Mutating a minibinder against the myosin-2 essential light chain

The binder covers a largely hydrophobic surface in the C-terminal half of the myosin-2 essential light chain from Chromadorea. Several target helices line this surface with phenylalanine, leucine and valine side chains, while histidines, acidic residues and loop backbone form its rim.

Target sequence: MDDLADCREVFAYFDSKGDERISVQQVGDVLRALGQNPTEAEIHKCVGSFDREARLSFEDFVPIFQSVSKNREKHTVEEFVEGLSHFDKEGNGMINVAELRHLLTTLGERLSDEDVDQLLSGHNDSHGNVNISDFVRAVMNS

The starting design is a helical minibinder of 66 residues: PPLSEEEYMEVFVVMAQEGYSEEEIIEYAREEAGSPEDRELLLTLLPVALFVALVKAIVKGERPNQ

Computed backbone of the complex, before any changes:
Amino acid sequence: MDDLADCREVFAYFDSKGDERISVQQVGDVLRALGQNPTEAEIHKCVGSFDREARLSFEDFVPIFQSVSKNREKHTVEEFVEGLSHFDKEGNGMINVAELRHLLTTLGERLSDEDVDQLLSGHNDSHGNVNISDFVRAVMNS
Amino acid sequence: PPLSEEEYMEVFVVMAQEGYSEEEIIEYAREEAGSPEDRELLLTLLPVALFVALVKAIVKGERPNQ
């Protein structure tokens, strides 16, 4: 489990003083170097308790990174669910399996019907529908 | 005539599979939209395309966005 190894390496790169700390103003840049896209409002909220002249240790920074990373993951799930809800004609959180299969077998490099059958195994209900939220979460956790 | 919804989704899926960043795909969508309504529609479809690209990468053993 070295998920934080990259985090520490990037943090250390921004530590120009070599004191194992970064400035409050660098938090956004460190987050962006770690592949995050926080808004200015999100950055401001995360660092609002620190003095403008404060220098943050890695222990101070990690909860900020984890909060931003968790919000991005949550937002990404929500975005996918909202997108697929475009196809949810009944507004009940379900997508027709034929529609989902169509999207998966025709856009870009096509999946075989066998690939789609295996993917959808356990998600297709008795009415030919798939729960959008459950499917999105299952895909993102694989 | 402008592309259909499905055709735009395919372009977005292909771009994601070719390694374009989400930001680059958004910019393409903005350039293609002829009106604010078209822009909102295309940006509504983008998450669908990104999800489809992710599923295909997982099924084929490829890593998303790498």
């Amino acid at each position: 489990m070295d998920d934080l190894a990259d985090c520490r390496e990037v943090f250390a790169y921004f530590d120009s003083k070599g004191d194992e700390r970064i400035s409050v103003q660098q938090v956004g840049d460190v987050l962006r170097a770690l592949g995050q896209n926080p808004t200015e409002a999100e950055i401001h909220k995360c660092v609002g308790s620190f003095d403008r002249e404060a220098r943050l240790s890695f222990e101070d920074f990690v909860p900020i990174f984890q909060s931003v990373s968790k919000n991005r993951e949550k937002h990404t799930v929500e975005e996918f669910v909202e997108g697929l809800s475009h196809f949810d004609k009944e507004g009940n959180g379900m997508i027709n399996v034929a529609e989902l299969r169509h999207l998966l077998t025709t856009l870009g490099e096509r999946l075989s019907d066998e690939d789609v059958d295996q993917l959808l195994s356990g998600h297709n209900d008795s009415h030919g529908n798939v729960n959008i939220s459950d499917f999105v979460r299952a895909v993102m956790n694989s | 005539p402008p592309l259909s919804e499905e055709e735009y989704m395919e372009v977005f899926v292909v771009m994601a599979q070719e390694g374009y960043s989400e930001e680059e795909i958004i910019e393409y969508a903005r350039e293609e939209a002829g009106s604010p309504e078209d822009r909102e529609l295309l940006l509504t479809l983008l998450p669908v395309a990104l999800f489809v690209a992710l599923v295909k990468a997982i099924v084929k053993g490829e890593r998303p966005n790498q």

The binder's third helix lies across the hydrophobic surface, from target Phe80 to Leu111, and its first helix runs alongside, meeting target His86, Phe87, His102 and Leu107. All structures and binding outcomes here come from computation, and none has been measured. Each round makes a mutation in the best binder so far, called the reference, and compares the result with it.

Round 1. Phe51→Val, in the third helix, is predicted to bind more weakly. The phenylalanine ring sits among target Phe80, Leu84, Phe135, Val136 and Val139, whereas valine reaches only Phe80. The shorter side chain is still hydrophobic, but it probably leaves much of this pocket empty. The reference keeps Phe51.

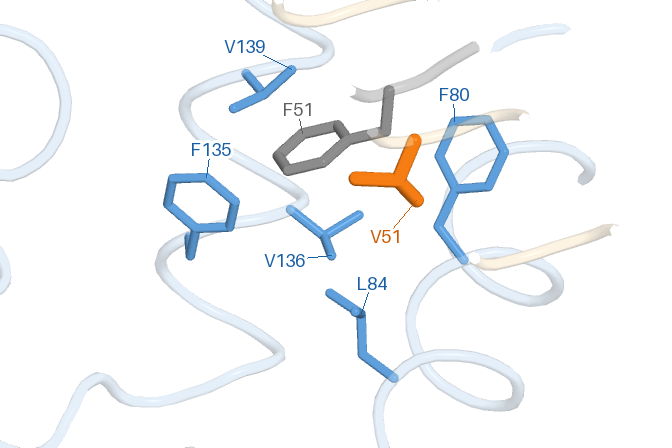
Phe51→Val among target Phe80, Leu84, Phe135, Val136 and Val139, with the old side chain in gray, the new one in orange and target residues in blue. The close-ups each come from a single predicted structure, whose polar contacts are dashed; the description keeps to bonds found in a majority of the models.

Round 2. Val13→Ser, in the first helix, leaves computed binding about where it was. Valine rests against target Leu107, while serine only grazes Leu107 and Gly108. Elsewhere, binder Met9 and Val48 pick up target Leu103, Met9 also reaches target Leu107, and binder Lys56 lets go of target Leu104. These shifts may offset one another, and Val13 stays.

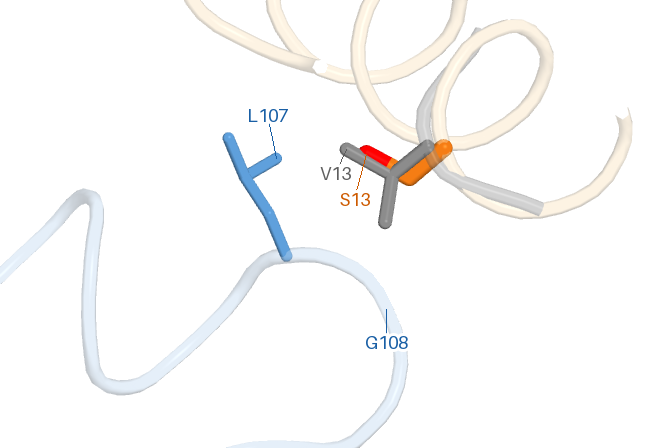
Val13→Ser beside target Leu107 and Gly108, with the old binder laid onto the new pose.

Round 3. With Leu41→Thr, in the third helix, the modelled interaction is essentially unchanged. Leucine only brushes target His86 and threonine has no lasting contact, so there seems to be little to lose. Binder Met9 again gains target Leu103 and Leu107, and binder Glu22 is no longer near the like charge of target Glu79, without net benefit. The mutation is dropped.

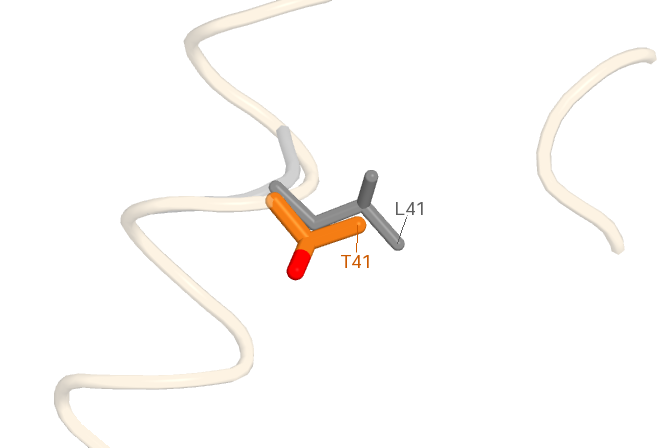
Leu41→Thr, with the old binder laid onto the new pose and no target residue close enough to draw.

Round 4. Gln17→Glu, in the first helix, brings neither a predicted gain nor a loss. Glutamine skims target Gly108 and Glu109. Glutamate settles against both and hydrogen bonds to the Glu109 backbone, while its own backbone bonds to target Thr39. Binder Glu22 gains a hydrogen bond to target His75, and binder Lys56 loses one to target Leu104. Placing an acid beside an acidic loop residue may cancel the value of the closer fit. Gln17 is retained.

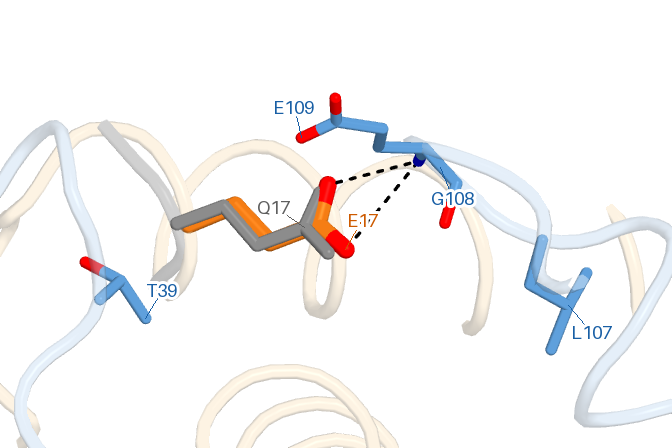
Gln17→Glu with target Thr39, Leu107, Gly108 and Glu109, the old binder overlaid on the new pose.

Round 5. Pro47→Met, in the third helix, makes the modelled interaction stronger. Proline touches target Glu79 and Phe80, and methionine keeps both while extending to target His75 and Gly83. Binder Met9 gains target Leu103 and Leu107, and binder Glu22 trades its closeness to target Glu79 for a hydrogen bond to His75. Those secondary changes have all appeared in neutral rounds, so the likelier cause is the long, flexible side chain covering more of the rim. Removing a proline may also ease the helix. This design becomes the reference.

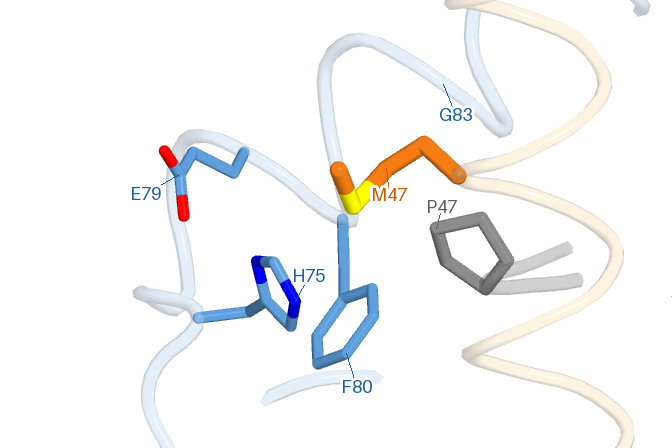
Pro47→Met against target His75, Glu79, Phe80 and Gly83.

Round 6. Arg39→Phe, in the third helix, is predicted to bind about as tightly as the reference. Neither side chain holds a contact with the target, so the aromatic ring presumably has nothing there to bury itself against. Arg39 stays.

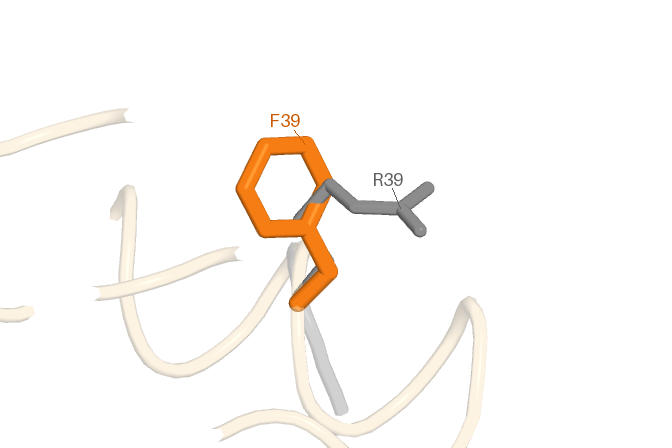
Arg39→Phe, with no target residue near enough to be shown.

Round 7. After Met9→Leu, in the first helix, computed binding holds level. Methionine spans target Phe87, Leu103 and Leu107, while leucine keeps only Leu107. Binder Val52 also loses its packing against target Leu104 and Leu107. The contacts do not explain why this thinner interface fares as well. The reference keeps Met9.

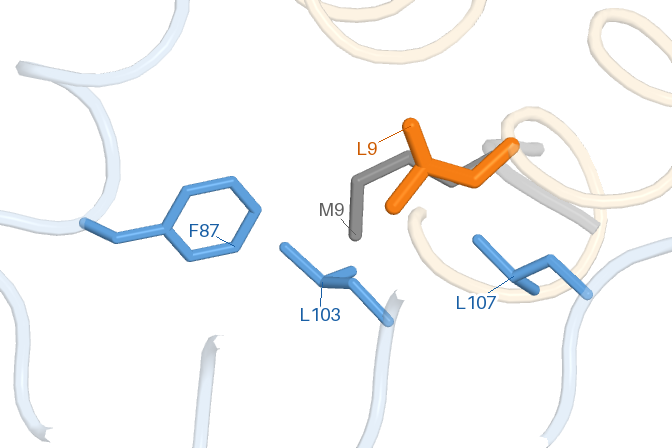
Met9→Leu near target Phe87, Leu103 and Leu107.

Round 8. Thr44→Ile, in the third helix, makes no appreciable difference to predicted binding. Both side chains branch at the beta carbon, and both lie against target Gly83 and His86. Replacing the hydroxyl with more hydrocarbon reaches no new partner, which may be why nothing changes. Thr44 remains.

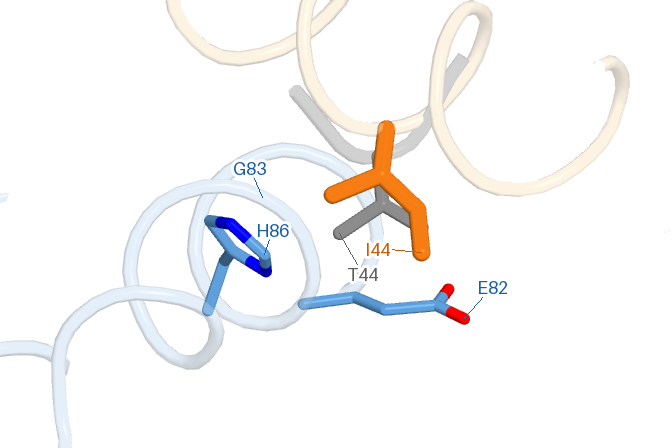
Thr44→Ile beside target Glu82, Gly83 and His86.

Round 9. Val48→Trp, in the third helix, sends computed binding down. Valine fits against target Gly83, Leu84 and Phe87. Tryptophan gives up Gly83 and stretches toward target Leu103 and Leu104. Meanwhile the binder's first helix loosens: its Glu6 stops packing against target His102, its Met9 leaves target Leu103, and its Glu10 loses a hydrogen bond to the backbone of target Gly108. The bulky ring seems to win its contacts at its neighbours' expense, and it is not kept.

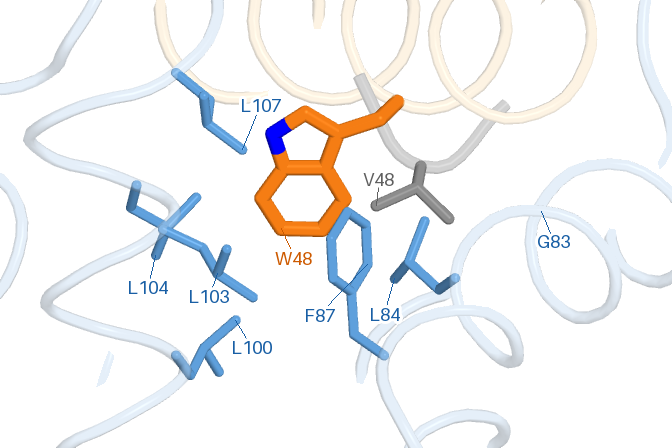
Val48→Trp among target Gly83, Leu84, Phe87, Leu103 and Leu104.

Round 10. Gln17→Lys leaves the modelled interaction about as strong as before. Where glutamine only skims the target loop, lysine forms a salt bridge with target Glu109. Ion pairs at an interface edge often repay little more than the cost of shedding water, which could apply here. Neither charge has helped at this position, and Gln17 stays.

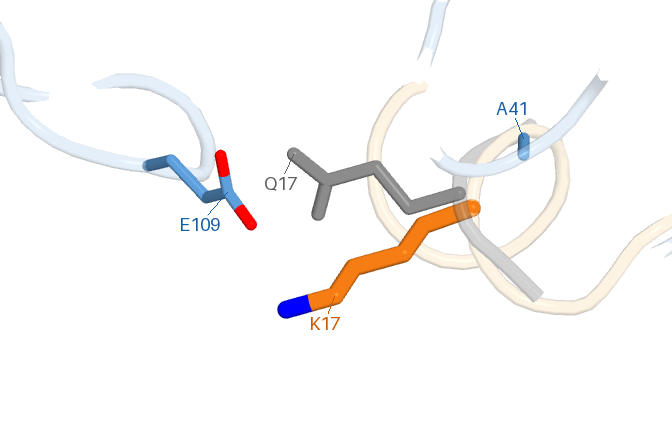
Gln17→Lys with target Ala41 and Glu109, the old binder laid onto the new pose.

Round 11. Leu50→Gly, in the third helix, produces a large predicted loss. Leucine leans on target His75, whereas glycine makes only glancing contact with target Phe80. The whole binder shifts on the target, and binder Glu10 comes away from target Leu107. The effect looks too big for the lost side-chain contact alone. Glycine favors helices poorly and leaves a gap, so leucine may be supporting the shape of the binding helix. The reference keeps Leu50.

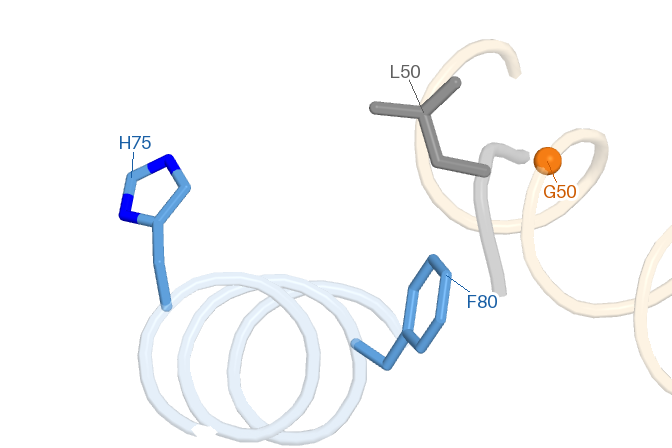
Leu50→Gly next to target His75 and Phe80.

Round 12. Glu6→Leu, in the first helix, has no clear effect on computed binding. Glutamate both touches and hydrogen bonds to target His102. Leucine keeps the packing without the bond, and binder Ile58 gains a contact with target Ser142. The hydrogen bond appears dispensable, but with nothing gained, Glu6 stays.

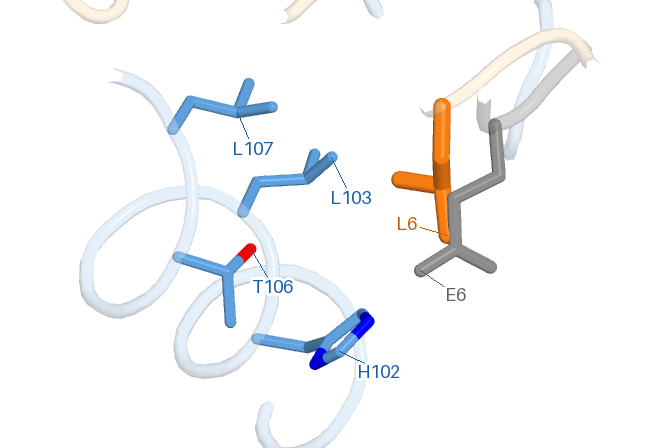
Glu6→Leu beside target His102, Leu103, Thr106 and Leu107.

Round 13. With Lys56→Arg, in the third helix, predicted binding stays much the same. Lysine hydrogen bonds to the backbone of target Leu104, Leu107 and Glu109, and lies against target Leu104, Glu109 and Leu111. Arginine keeps the contacts with Glu109 and Leu111 and adds a salt bridge to Glu109, while binder Lys60 loses its own bridge to that residue. One ion pair seems simply to replace another. The mutation is set aside.

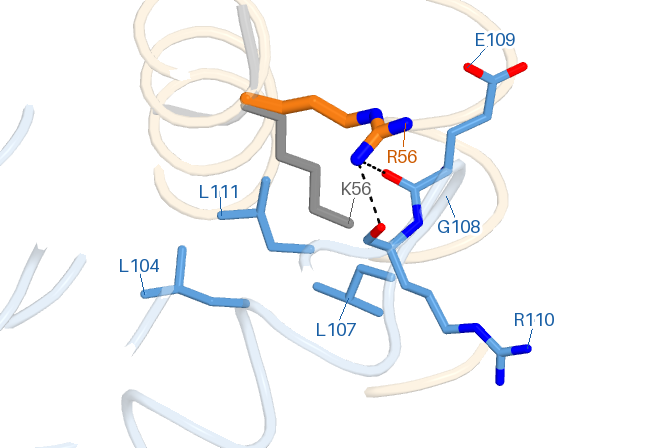
Lys56→Arg with target Leu104 and the loop from Leu107 to Leu111.

Round 14. Pro64→Ala, in the binder's C-terminal tail, is neutral for the modelled interaction. Neither residue stays in touch with the target, and relaxing the backbone here has no evident consequence. Pro64 remains.

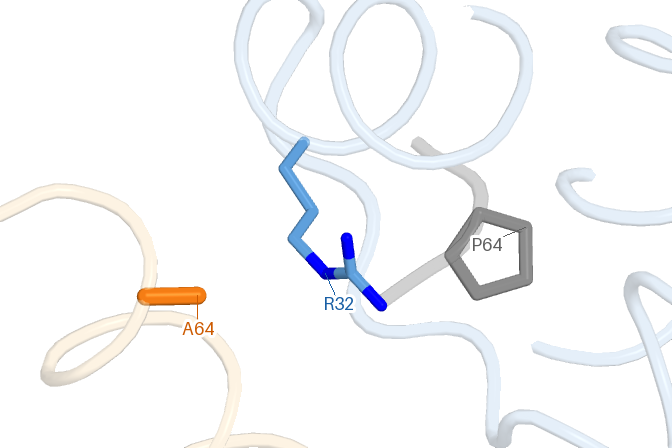
Pro64→Ala near target Arg32, with the old binder overlaid on the new pose.

Round 15. Lys56→Ile is predicted to bind more tightly. Isoleucine gives up the backbone hydrogen bonds of lysine and touches only target Leu111. Binder Lys60 exchanges its salt bridge for hydrogen bonds to the backbone of target Glu109 and Arg110, and binder Gln17 closes onto target Glu109. A plausible reading is that a nonpolar side chain avoids partly burying a charge, a cost that lysine and arginine would share, while Lys60 takes over bonding to the loop. This design, with Met47 and Ile56, becomes the reference.

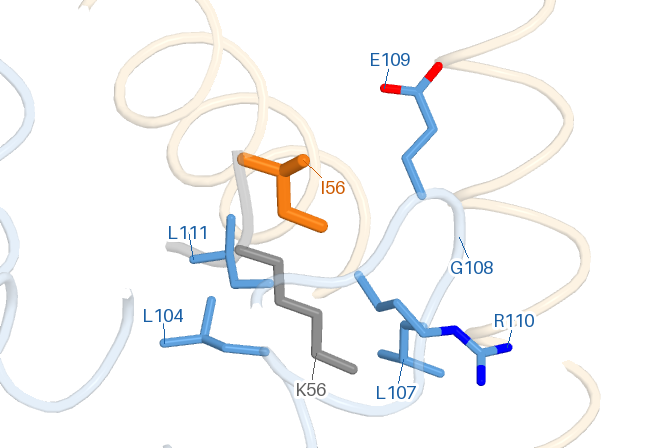
Lys56→Ile with target Leu104 and the loop from Leu107 to Leu111.

Round 16. Leu54→Arg, in the third helix, moves computed binding neither up nor down. Leucine rests on target Val139, and arginine lies against target Met140 instead. The position is probably open enough for the hydrocarbon stem of arginine to pack while its charge stays in water. Leu54 is retained.

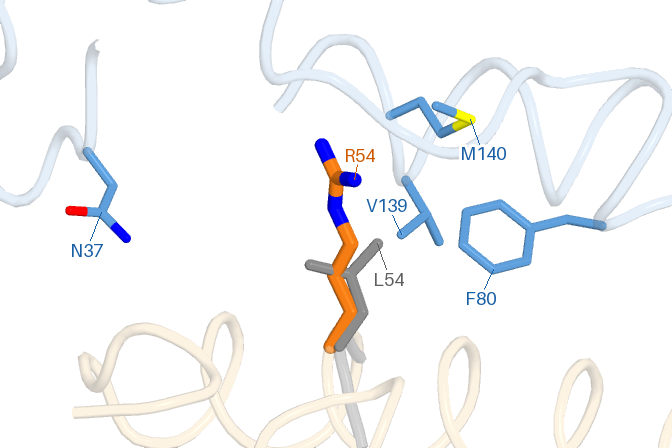
Leu54→Arg among target Asn37, Phe80, Val139 and Met140.

Round 17. Val52→Ile, in the third helix, roughly matches the reference in predicted binding. Valine contacts target Leu104 and Leu107, and the slightly longer isoleucine adds target Leu103. There is apparently room for the extra carbon but little reward for it, so Val52 stays.

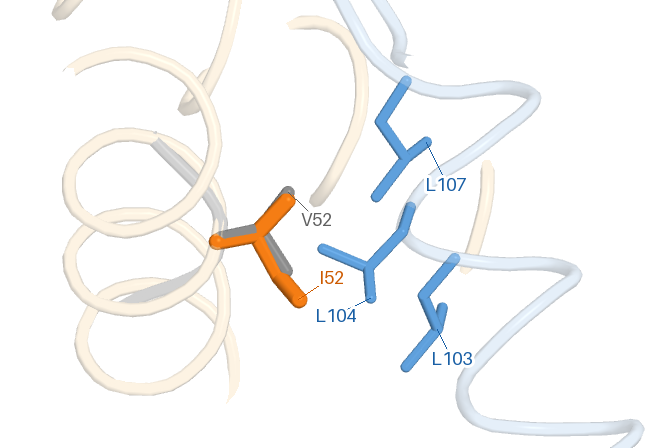
Val52→Ile against target Leu103, Leu104 and Leu107.

Round 18. Leu41→Tyr yields no real change in the modelled interaction. Tyrosine lies against target His86, which leucine only brushes. Binder Glu5 also packs against that histidine, while binder Val52 loses target Leu104. With both threonine and tyrosine neutral, this position seems peripheral. Leu41 remains.

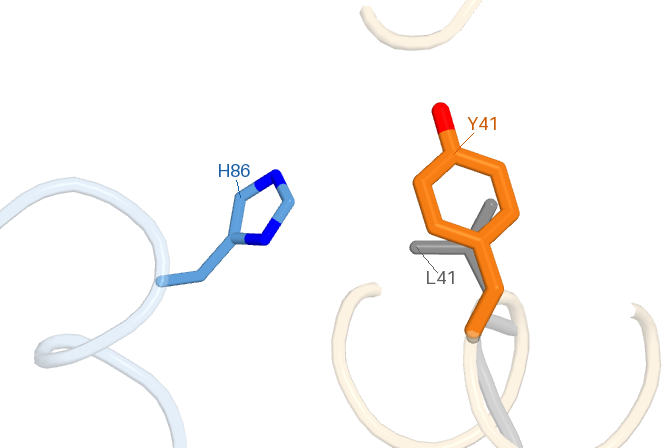
Leu41→Tyr beside target His86.

Round 19. With Val48→Met, the modelled interaction gets weaker. Methionine keeps target Leu84 and Phe87 but loses target Gly83, and binder Val52 slips off target Leu104. That slip also occurs in neutral rounds, so it is unlikely to be the whole cause. Both methionine and tryptophan lose Gly83, suggesting that compact valine lets the binder and target helices sit close together. The reference keeps Val48.

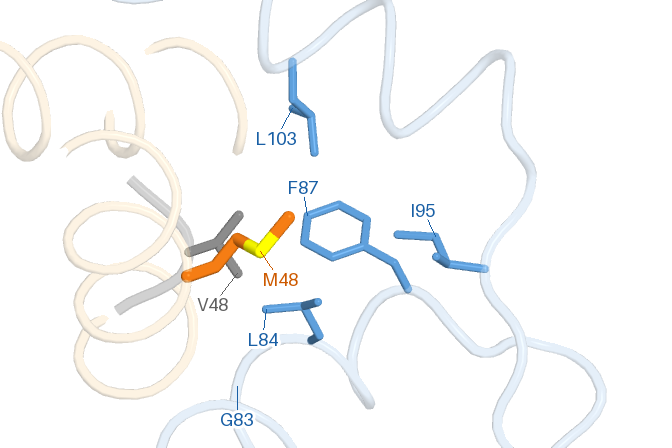
Val48→Met among target Gly83, Leu84, Phe87, Ile95 and Leu103.

The best design overall is Pro47→Met + Lys56→Ile. It is predicted to bind far more tightly than the starting design, and its interface is modelled with confidence.

Final sequence: PPLSEEEYMEVFVVMAQEGYSEEEIIEYAREEAGSPEDRELLLTLLMVALFVALVIAIVKGERPNQ

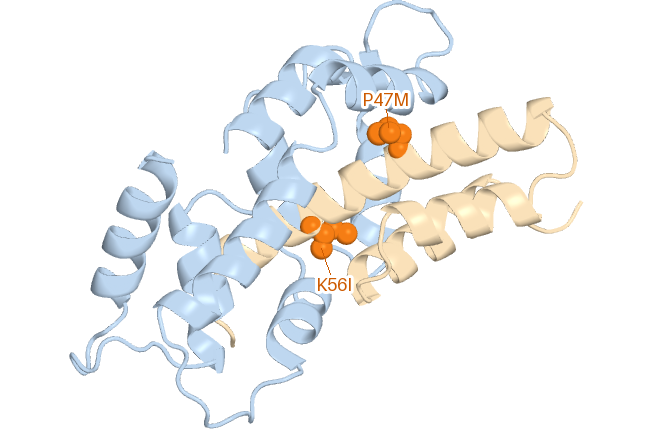
The whole final complex, with the target in pale blue, the binder in pale orange and the side chains of binder Met47 and Ile56 as orange spheres.

The predictions favor a binder that lays a well-formed helix across this target's hydrophobic surface, with each side chain sized to its site. Binder position 51 calls for a large hydrophobic group such as phenylalanine, to fill the pocket of target Phe80, Leu84, Phe135, Val136 and Val139. Position 48 suits a compact one such as valine, against target Gly83, Leu84 and Phe87. Methionine does better than proline at position 47, along the rim by target His75, and leucine does far better than glycine at position 50. At position 56, isoleucine beside target Leu111 is preferred to lysine or arginine, with binder Lys60 nearby to bond to the loop backbone. Binder Val52, Val55 and Val59 continue the nonpolar face, although the last two are untested.

The changes to avoid, by these predictions, are shrinking the anchor at binder position 51, enlarging position 48 and putting glycine at position 50. The first helix and the outlying positions tolerate every mutation tried, but added salt bridges, hydrogen bonds and aromatic rings there bring no computed gain.